# Substitutions in an antibody Fv modelled against a Streptomyces XRE family regulator

The target was an XRE family transcriptional regulator, or possibly one domain of it, from an unclassified Streptomyces. The site comprised several helices and their adjoining loops.

Target sequence: MSTQRETTAEDRAHRDTAELGIPEIARFLQEQFSQRTVAYVAGIEDAKQVGRWCRGQNNPRFDSEFRLRTAFQVFRYIEECENRHVARAWMMGMNPQLEDSSPLQAIADDHFKEVMAAARSYRQGDL

Starting Fv: VH: EVQLVQSGAEVKKPGASVKVSCKASGFNKRGNNFHWVRQRPGQGLEWIGWINLLFLFAMFDPKFQGKARITVDASISTAYLELSRLRSDDTAVYYCSRNVLKYWGQGTLVTVSS VL: AVVMTQTPLSLPVTLGQPASISCKSSQSRLRSSGKNYRNWFQQRPGQSPKRLIYLLSKRTSGVPDRFSGSGSGTDFTLKISRVEAEDLGVYYCWQIHFARITFGQGTKLEIK

Initially, the heavy chain covered target Thr37, Tyr40, Ala89 and Met92 to Met94, while the light chain reached target Cys81, Glu82, Pro96 and Tyr122. Numbering is sequential along each chain. All structures and binding effects described here were computed, and none was measured in a laboratory. Each variant was compared with its parent, the best design up to that point.

## 1. Light Leu30Phe/Ala99Leu

Light Leu30Phe/Ala99Leu came out ahead in the prediction and became the parent. In CDR-L3, Leu99 rested against target Ala89, which alanine had only grazed. In CDR-L1, Leu30 had made marginal contacts and Phe30 made none consistently. Fuller nonpolar packing by leucine was the likelier explanation, although neither substitution was tested alone.

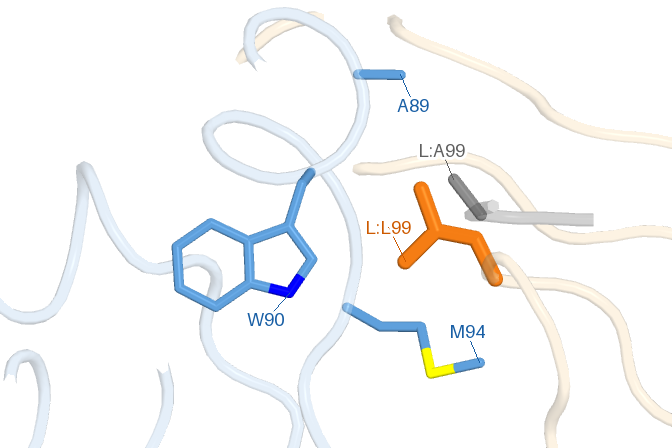
Light Ala99Leu near target Ala89, Trp90 and Met94, with the old side chain gray, the new one orange and target residues blue. Here and below, any dashes link polar atoms that lie close in one sampled model; the description keeps to bonds found in a majority of the models.

## 2. Heavy Asn99Gly

Heavy Asn99Gly left predicted binding essentially unchanged, and the parent was kept. This CDR-H3 position hydrogen-bonded to target Asp100 through its backbone, which glycine could do equally well. Neighbouring heavy Val100 lost its own backbone bond to that aspartate at no evident cost.

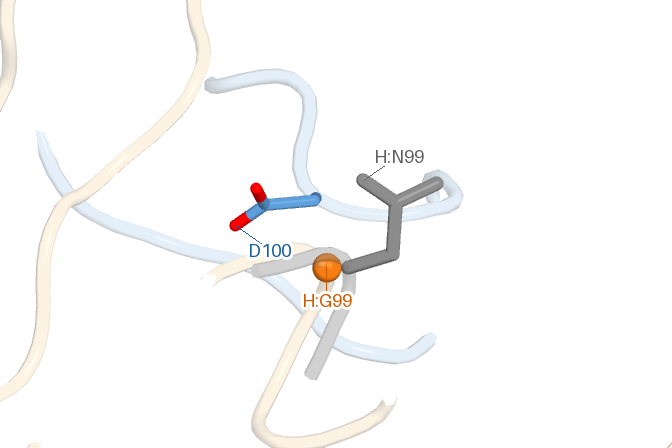
Heavy Asn99Gly beside target Asp100.

## 3. Light Ser33Arg

Light Ser33Arg was predicted to boost binding and was carried forward. The CDR-L1 serine had scarcely reached the target. Arginine lay along target Cys81 and Tyr122 and hydrogen-bonded to the backbone of target Arg123, despite their like charges. Light Arg38 also gained a salt bridge with target Asp126, so the benefit may have involved the surrounding loop.

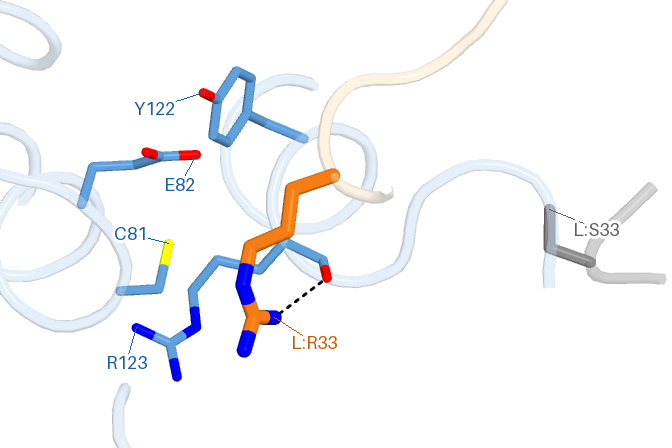
Light Ser33Arg near target Cys81, Glu82, Tyr122 and Arg123, with the old binder overlaid on the new pose.

## 4. Light Arg31Tyr/Arg33Asn

With light Arg31Tyr/Arg33Asn, the modelled interaction became much weaker, and the pair was discarded. Light Arg31 had formed a salt bridge with target Glu82, and light Arg33 had engaged target Cys81, Tyr122 and Arg123. In a shifted pose, both replacements met target Gln97, and the tyrosine also touched target Ser121. Removing both arginines may have unseated CDR-L1.

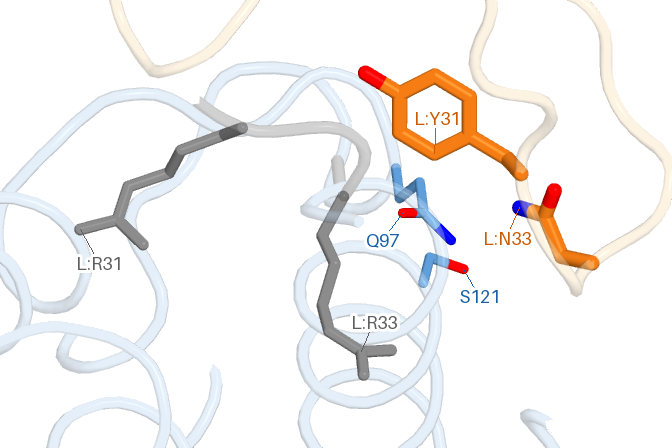
Light Arg31Tyr/Arg33Asn near target Gln97 and Ser121, with the old binder overlaid on the new pose.

## 5. Heavy Asn32Leu/Phe57Ile

Heavy Asn32Leu/Phe57Ile finished level with the parent in the prediction and was not retained. Heavy position 32 stayed at the fringe of the interface. In CDR-H2, isoleucine kept the phenylalanine's contact with target Met92 but not with target Ala89, suggesting that a smaller hydrophobic group sufficed.

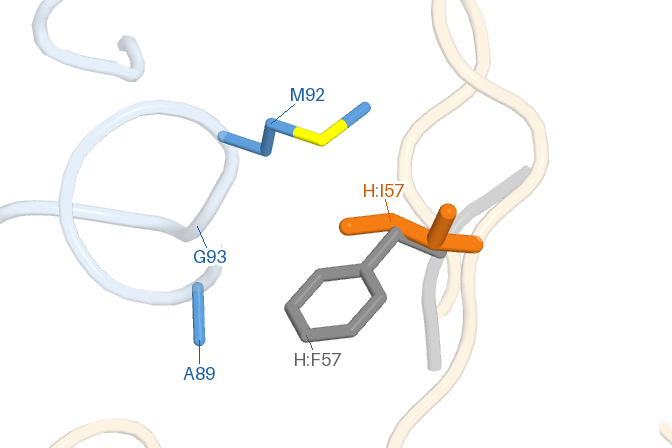
Heavy Phe57Ile near target Ala89, Met92 and Gly93.

## 6. Heavy Asn33Ile/Asn99Gly

Heavy Asn33Ile/Asn99Gly was expected to enhance affinity and became the parent. In CDR-H1, Ile33 traded hydrogen bonds to target Asp100 for nonpolar contact with target Met94. Heavy Gly99 preserved its backbone bond to target Asp100, and heavy Arg98 gained a salt bridge there. Heavy Asn52 acquired a bond to the target Met92 backbone. Because the glycine alone had been neutral in an earlier parent, isoleucine probably drove the improvement.

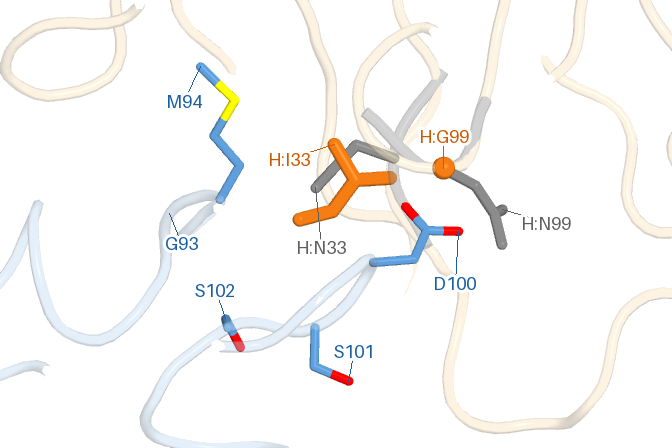
Heavy Asn33Ile/Asn99Gly near target Gly93, Met94 and Asp100 to Ser102.

## 7. Heavy Arg30Ser/light Arg33Lys

Heavy Arg30Ser/light Arg33Lys was about as likely to bind as the parent, by the model, and was set aside. Serine kept the backbone bond to target Gln105 and added a hydrogen bond to target Asp109. Lysine made only glancing contacts, losing the arginine's bond to target Arg123 and the salt bridge it had by then formed with target Glu6. Those interactions were either dispensable or offset elsewhere.

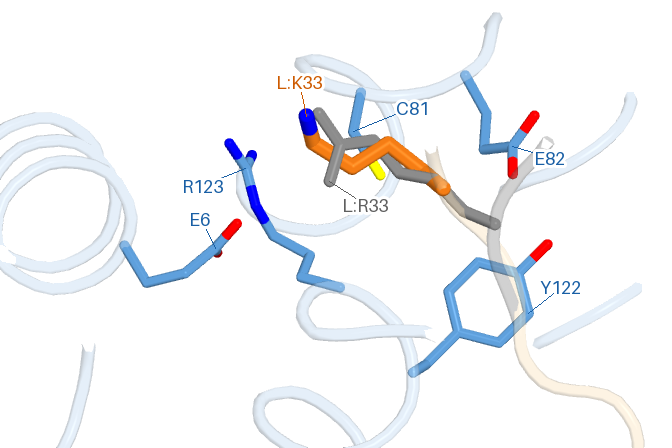
Light Arg33Lys near target Glu6, Cys81, Glu82, Tyr122 and Arg123.

## 8. Heavy Arg98Tyr

Heavy Arg98Tyr had no appreciable effect on predicted affinity, so the parent stood. The salt bridge with target Asp100 disappeared, and tyrosine found no lasting partner. Heavy Val100 gained contacts with target Met94 and Asp100, which may have compensated.

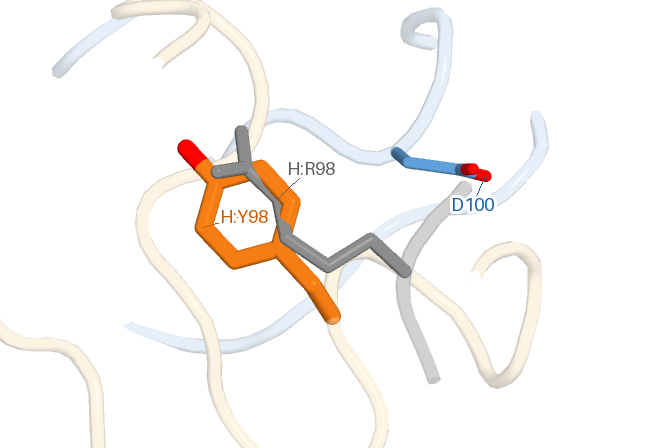
Heavy Arg98Tyr beside target Asp100.

## 9. Heavy Phe57Gly/light Gly34Pro

Heavy Phe57Gly/light Gly34Pro came out behind in the prediction and was dropped. Removing the phenyl ring gave up most of the contact with target Ala89 and Met92. Proline, which has no amide hydrogen and restricts the backbone, leaned on target Tyr122 without keeping glycine's main-chain hydrogen bond to it. Either loss could have been responsible.

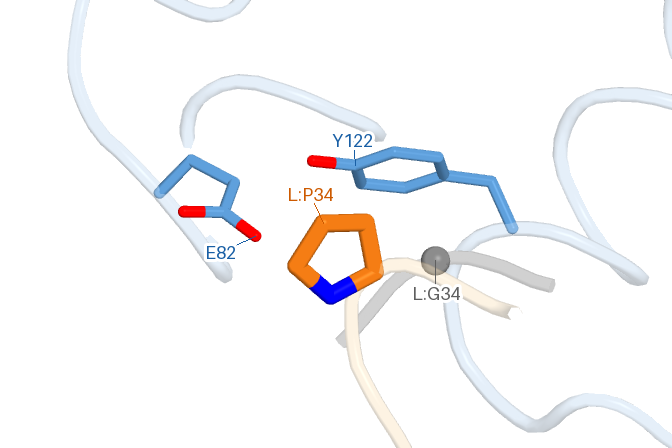
Light Gly34Pro near target Glu82 and Tyr122.

## 10. Heavy Asn52Tyr/light Gly34Val

Heavy Asn52Tyr/light Gly34Val was predicted to diminish binding sharply and was not kept. The tyrosine hydrogen-bonded to target Ser102 and Gln105 in place of asparagine's bond to the target Met92 backbone. Valine lost the main-chain bond to target Tyr122. The new polar contacts apparently could not make up for disturbing two small residues at the target backbone.

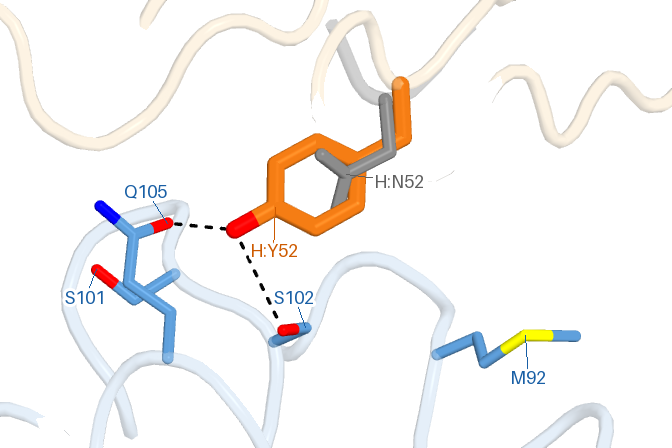
Heavy Asn52Tyr near target Met92, Ser101, Ser102 and Gln105.

## 11. Heavy Leu54Ile

After heavy Leu54Ile, the modelled interaction was about as strong as before, and the parent remained. The CDR-H2 isomer still lay against target Tyr40 but no longer against target Gln105, which suggested that the latter contact mattered little.

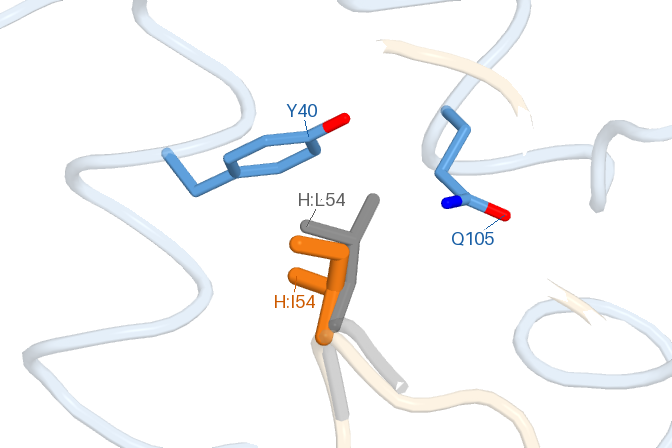
Heavy Leu54Ile near target Tyr40 and Gln105.

## 12. Heavy Ile33Arg/Asn52Trp

By the model, heavy Ile33Arg/Asn52Trp was far less likely to bind, and it was discarded. Arginine kept contact with target Met94 and bonded to the target Met92 backbone, whereas tryptophan touched Met92 without asparagine's hydrogen bond. Heavy Trp50 and Phe55 lost contact with target Gly93 and Met92, respectively. The two bulky residues probably crowded this largely nonpolar patch.

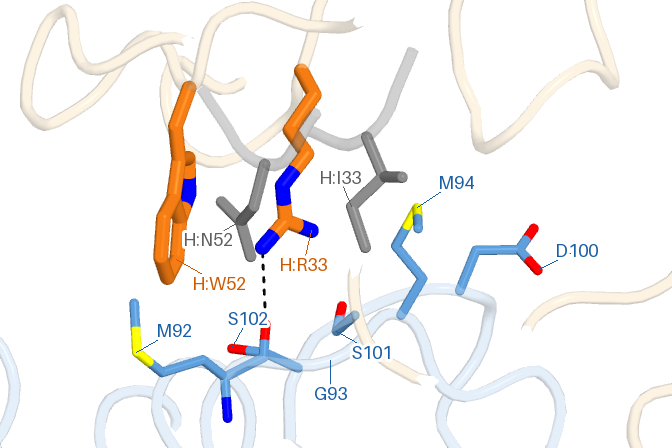
Heavy Ile33Arg/Asn52Trp near target Met92 to Met94 and Asp100 to Ser102.

## 13. Heavy Asn52Leu/Arg98Lys

Heavy Asn52Leu/Arg98Lys was expected to reduce affinity greatly and was not adopted. Leucine, though close to asparagine in size, could not donate a side-chain hydrogen bond to the target Met92 backbone. Lysine lost the salt bridge with target Asp100. Since variant 8 had tolerated losing that bridge, the leucine was the more probable cause.

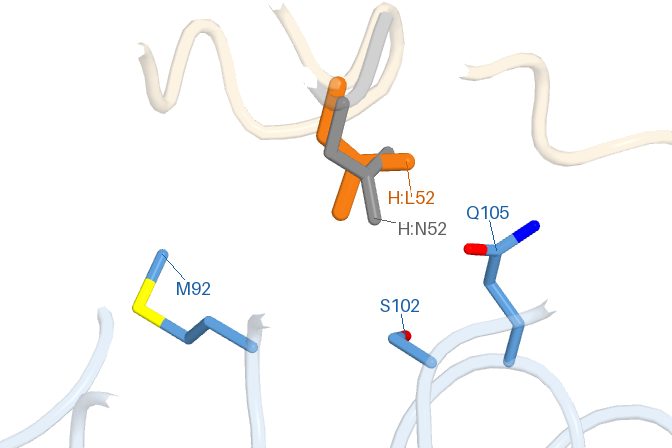
Heavy Asn52Leu near target Met92, Ser102 and Gln105.

## 14. Light Ile101Trp

Light Ile101Trp fell far behind in the prediction, leaving the parent in place. Both CDR-L3 residues contacted target Met94, but with tryptophan present, heavy Trp50 no longer did. More distant CDR-L1 bonds to target Glu6 and Asp126 were also lost. The indole was probably too large for the space around the methionine.

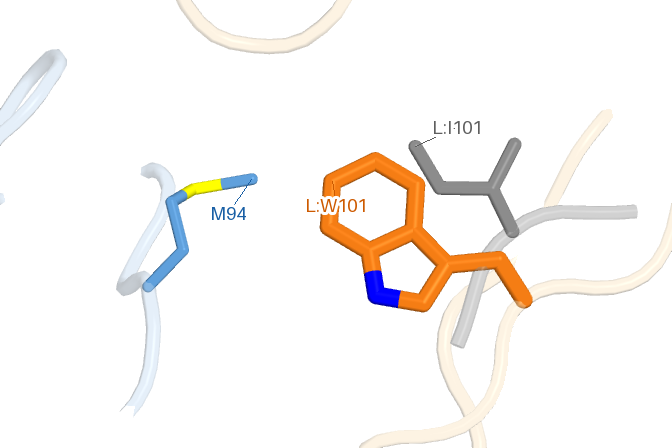
Light Ile101Trp beside target Met94.

## 15. Light Phe98Arg

The modelled interaction weakened with light Phe98Arg, which was not carried forward. Arginine kept contact with target Tyr122 and gained a salt bridge with target Glu82 and a main-chain bond with target Leu127. However, phenylalanine's contact with target Val86 was lost, as were light Arg33's interactions with target Glu6, Cys81 and Arg123. The nonpolar ring seemed to suit this surface better than another positive charge.

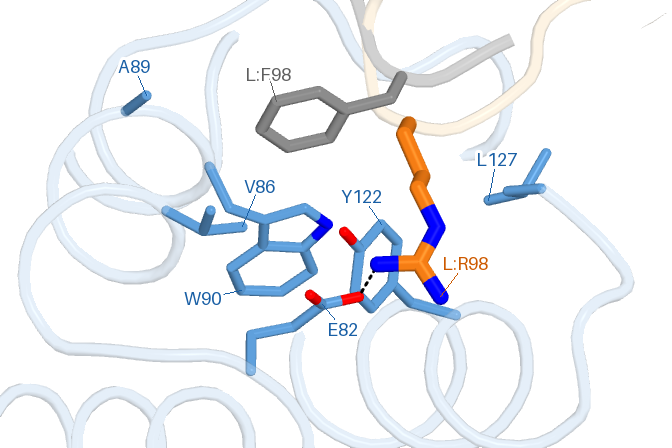
Light Phe98Arg near target Glu82, Val86, Ala89, Trp90, Tyr122 and Leu127.

## 16. Heavy Arg30Thr/light Arg29Pro

Predicted binding held steady with heavy Arg30Thr/light Arg29Pro, and the parent was unchanged. Threonine touched target Asp109 and retained the bond to target Gln105, as befitted an interaction made through the binder's backbone. Neither residue at light position 29 engaged the target consistently.

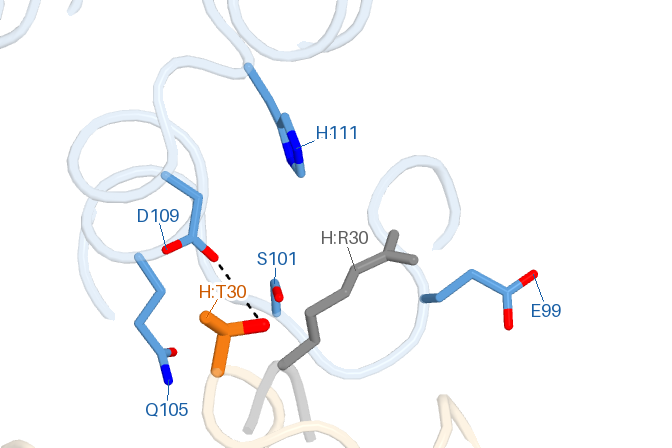
Heavy Arg30Thr near target Glu99, Ser101, Gln105, Asp109 and His111.

## 17. Light Arg33Val/Asn36Ser

Light Arg33Val/Asn36Ser matched the parent in the prediction without replacing it. Valine gave up arginine's polar bonds but sat against target Cys81, Glu82, Tyr122 and Arg123. Serine preserved asparagine's hydrogen bonds to target Asp126. A positive charge at light position 33 thus appeared unnecessary in this setting.

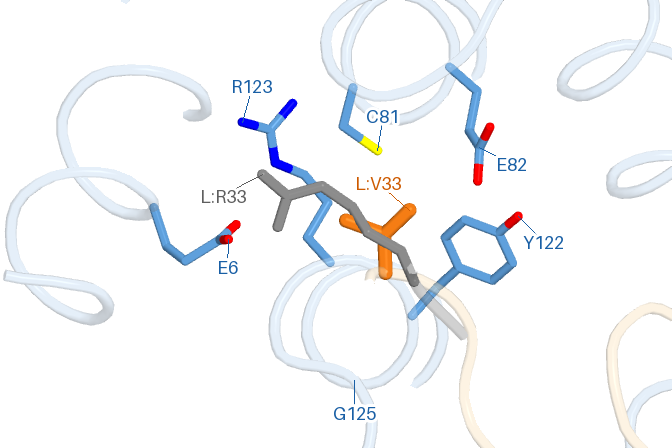
Light Arg33Val near target Glu6, Cys81, Glu82, Tyr122, Arg123 and Gly125.

## Final design and interface preferences

The best design was variant 6, carrying heavy Asn33Ile/Asn99Gly and light Leu30Phe/Ser33Arg/Ala99Leu. It came out far ahead of the starting Fv in the prediction, with a confidently modelled interface.

Final Fv: VH: EVQLVQSGAEVKKPGASVKVSCKASGFNKRGNIFHWVRQRPGQGLEWIGWINLLFLFAMFDPKFQGKARITVDASISTAYLELSRLRSDDTAVYYCSRGVLKYWGQGTLVTVSS VL: AVVMTQTPLSLPVTLGQPASISCKSSQSRFRSRGKNYRNWFQQRPGQSPKRLIYLLSKRTSGVPDRFSGSGSGTDFTLKISRVEAEDLGVYYCWQIHFLRITFGQGTKLEIK

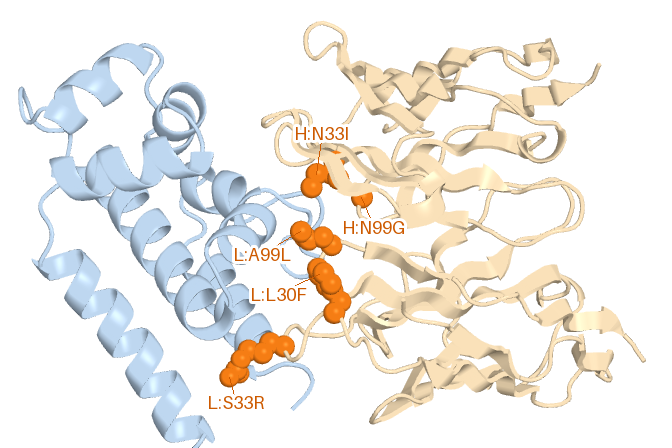
The final complex, with the target pale blue, the binder pale orange and side chains differing from the start as orange spheres.

The predictions favored close nonpolar packing around target Ala89 to Pro96, especially Met94. Medium-sized aliphatic residues served at heavy 33 and light 99 and 101, alongside heavy Trp50. Hydrophobic residues at heavy 54, 55 and 57 covered target Tyr40 and Met92, and light Phe98 covered target Val86 and Tyr122.

The model also favored heavy Asn52 and light Gly34 for hydrogen bonding to the target backbone, although both were only ever replaced alongside another residue. Light 33 did better with arginine than serine, yet accepted lysine or valine in paired substitutions. Heavy 30 and 99, which bonded through their backbones, tolerated smaller side chains, and the salt bridges to target Glu6 and Asp100 appeared dispensable.

The predictions argued against bulky additions around target Met92 and Met94, arginine at light 98, and removing the arginines at light 31 and 33 together.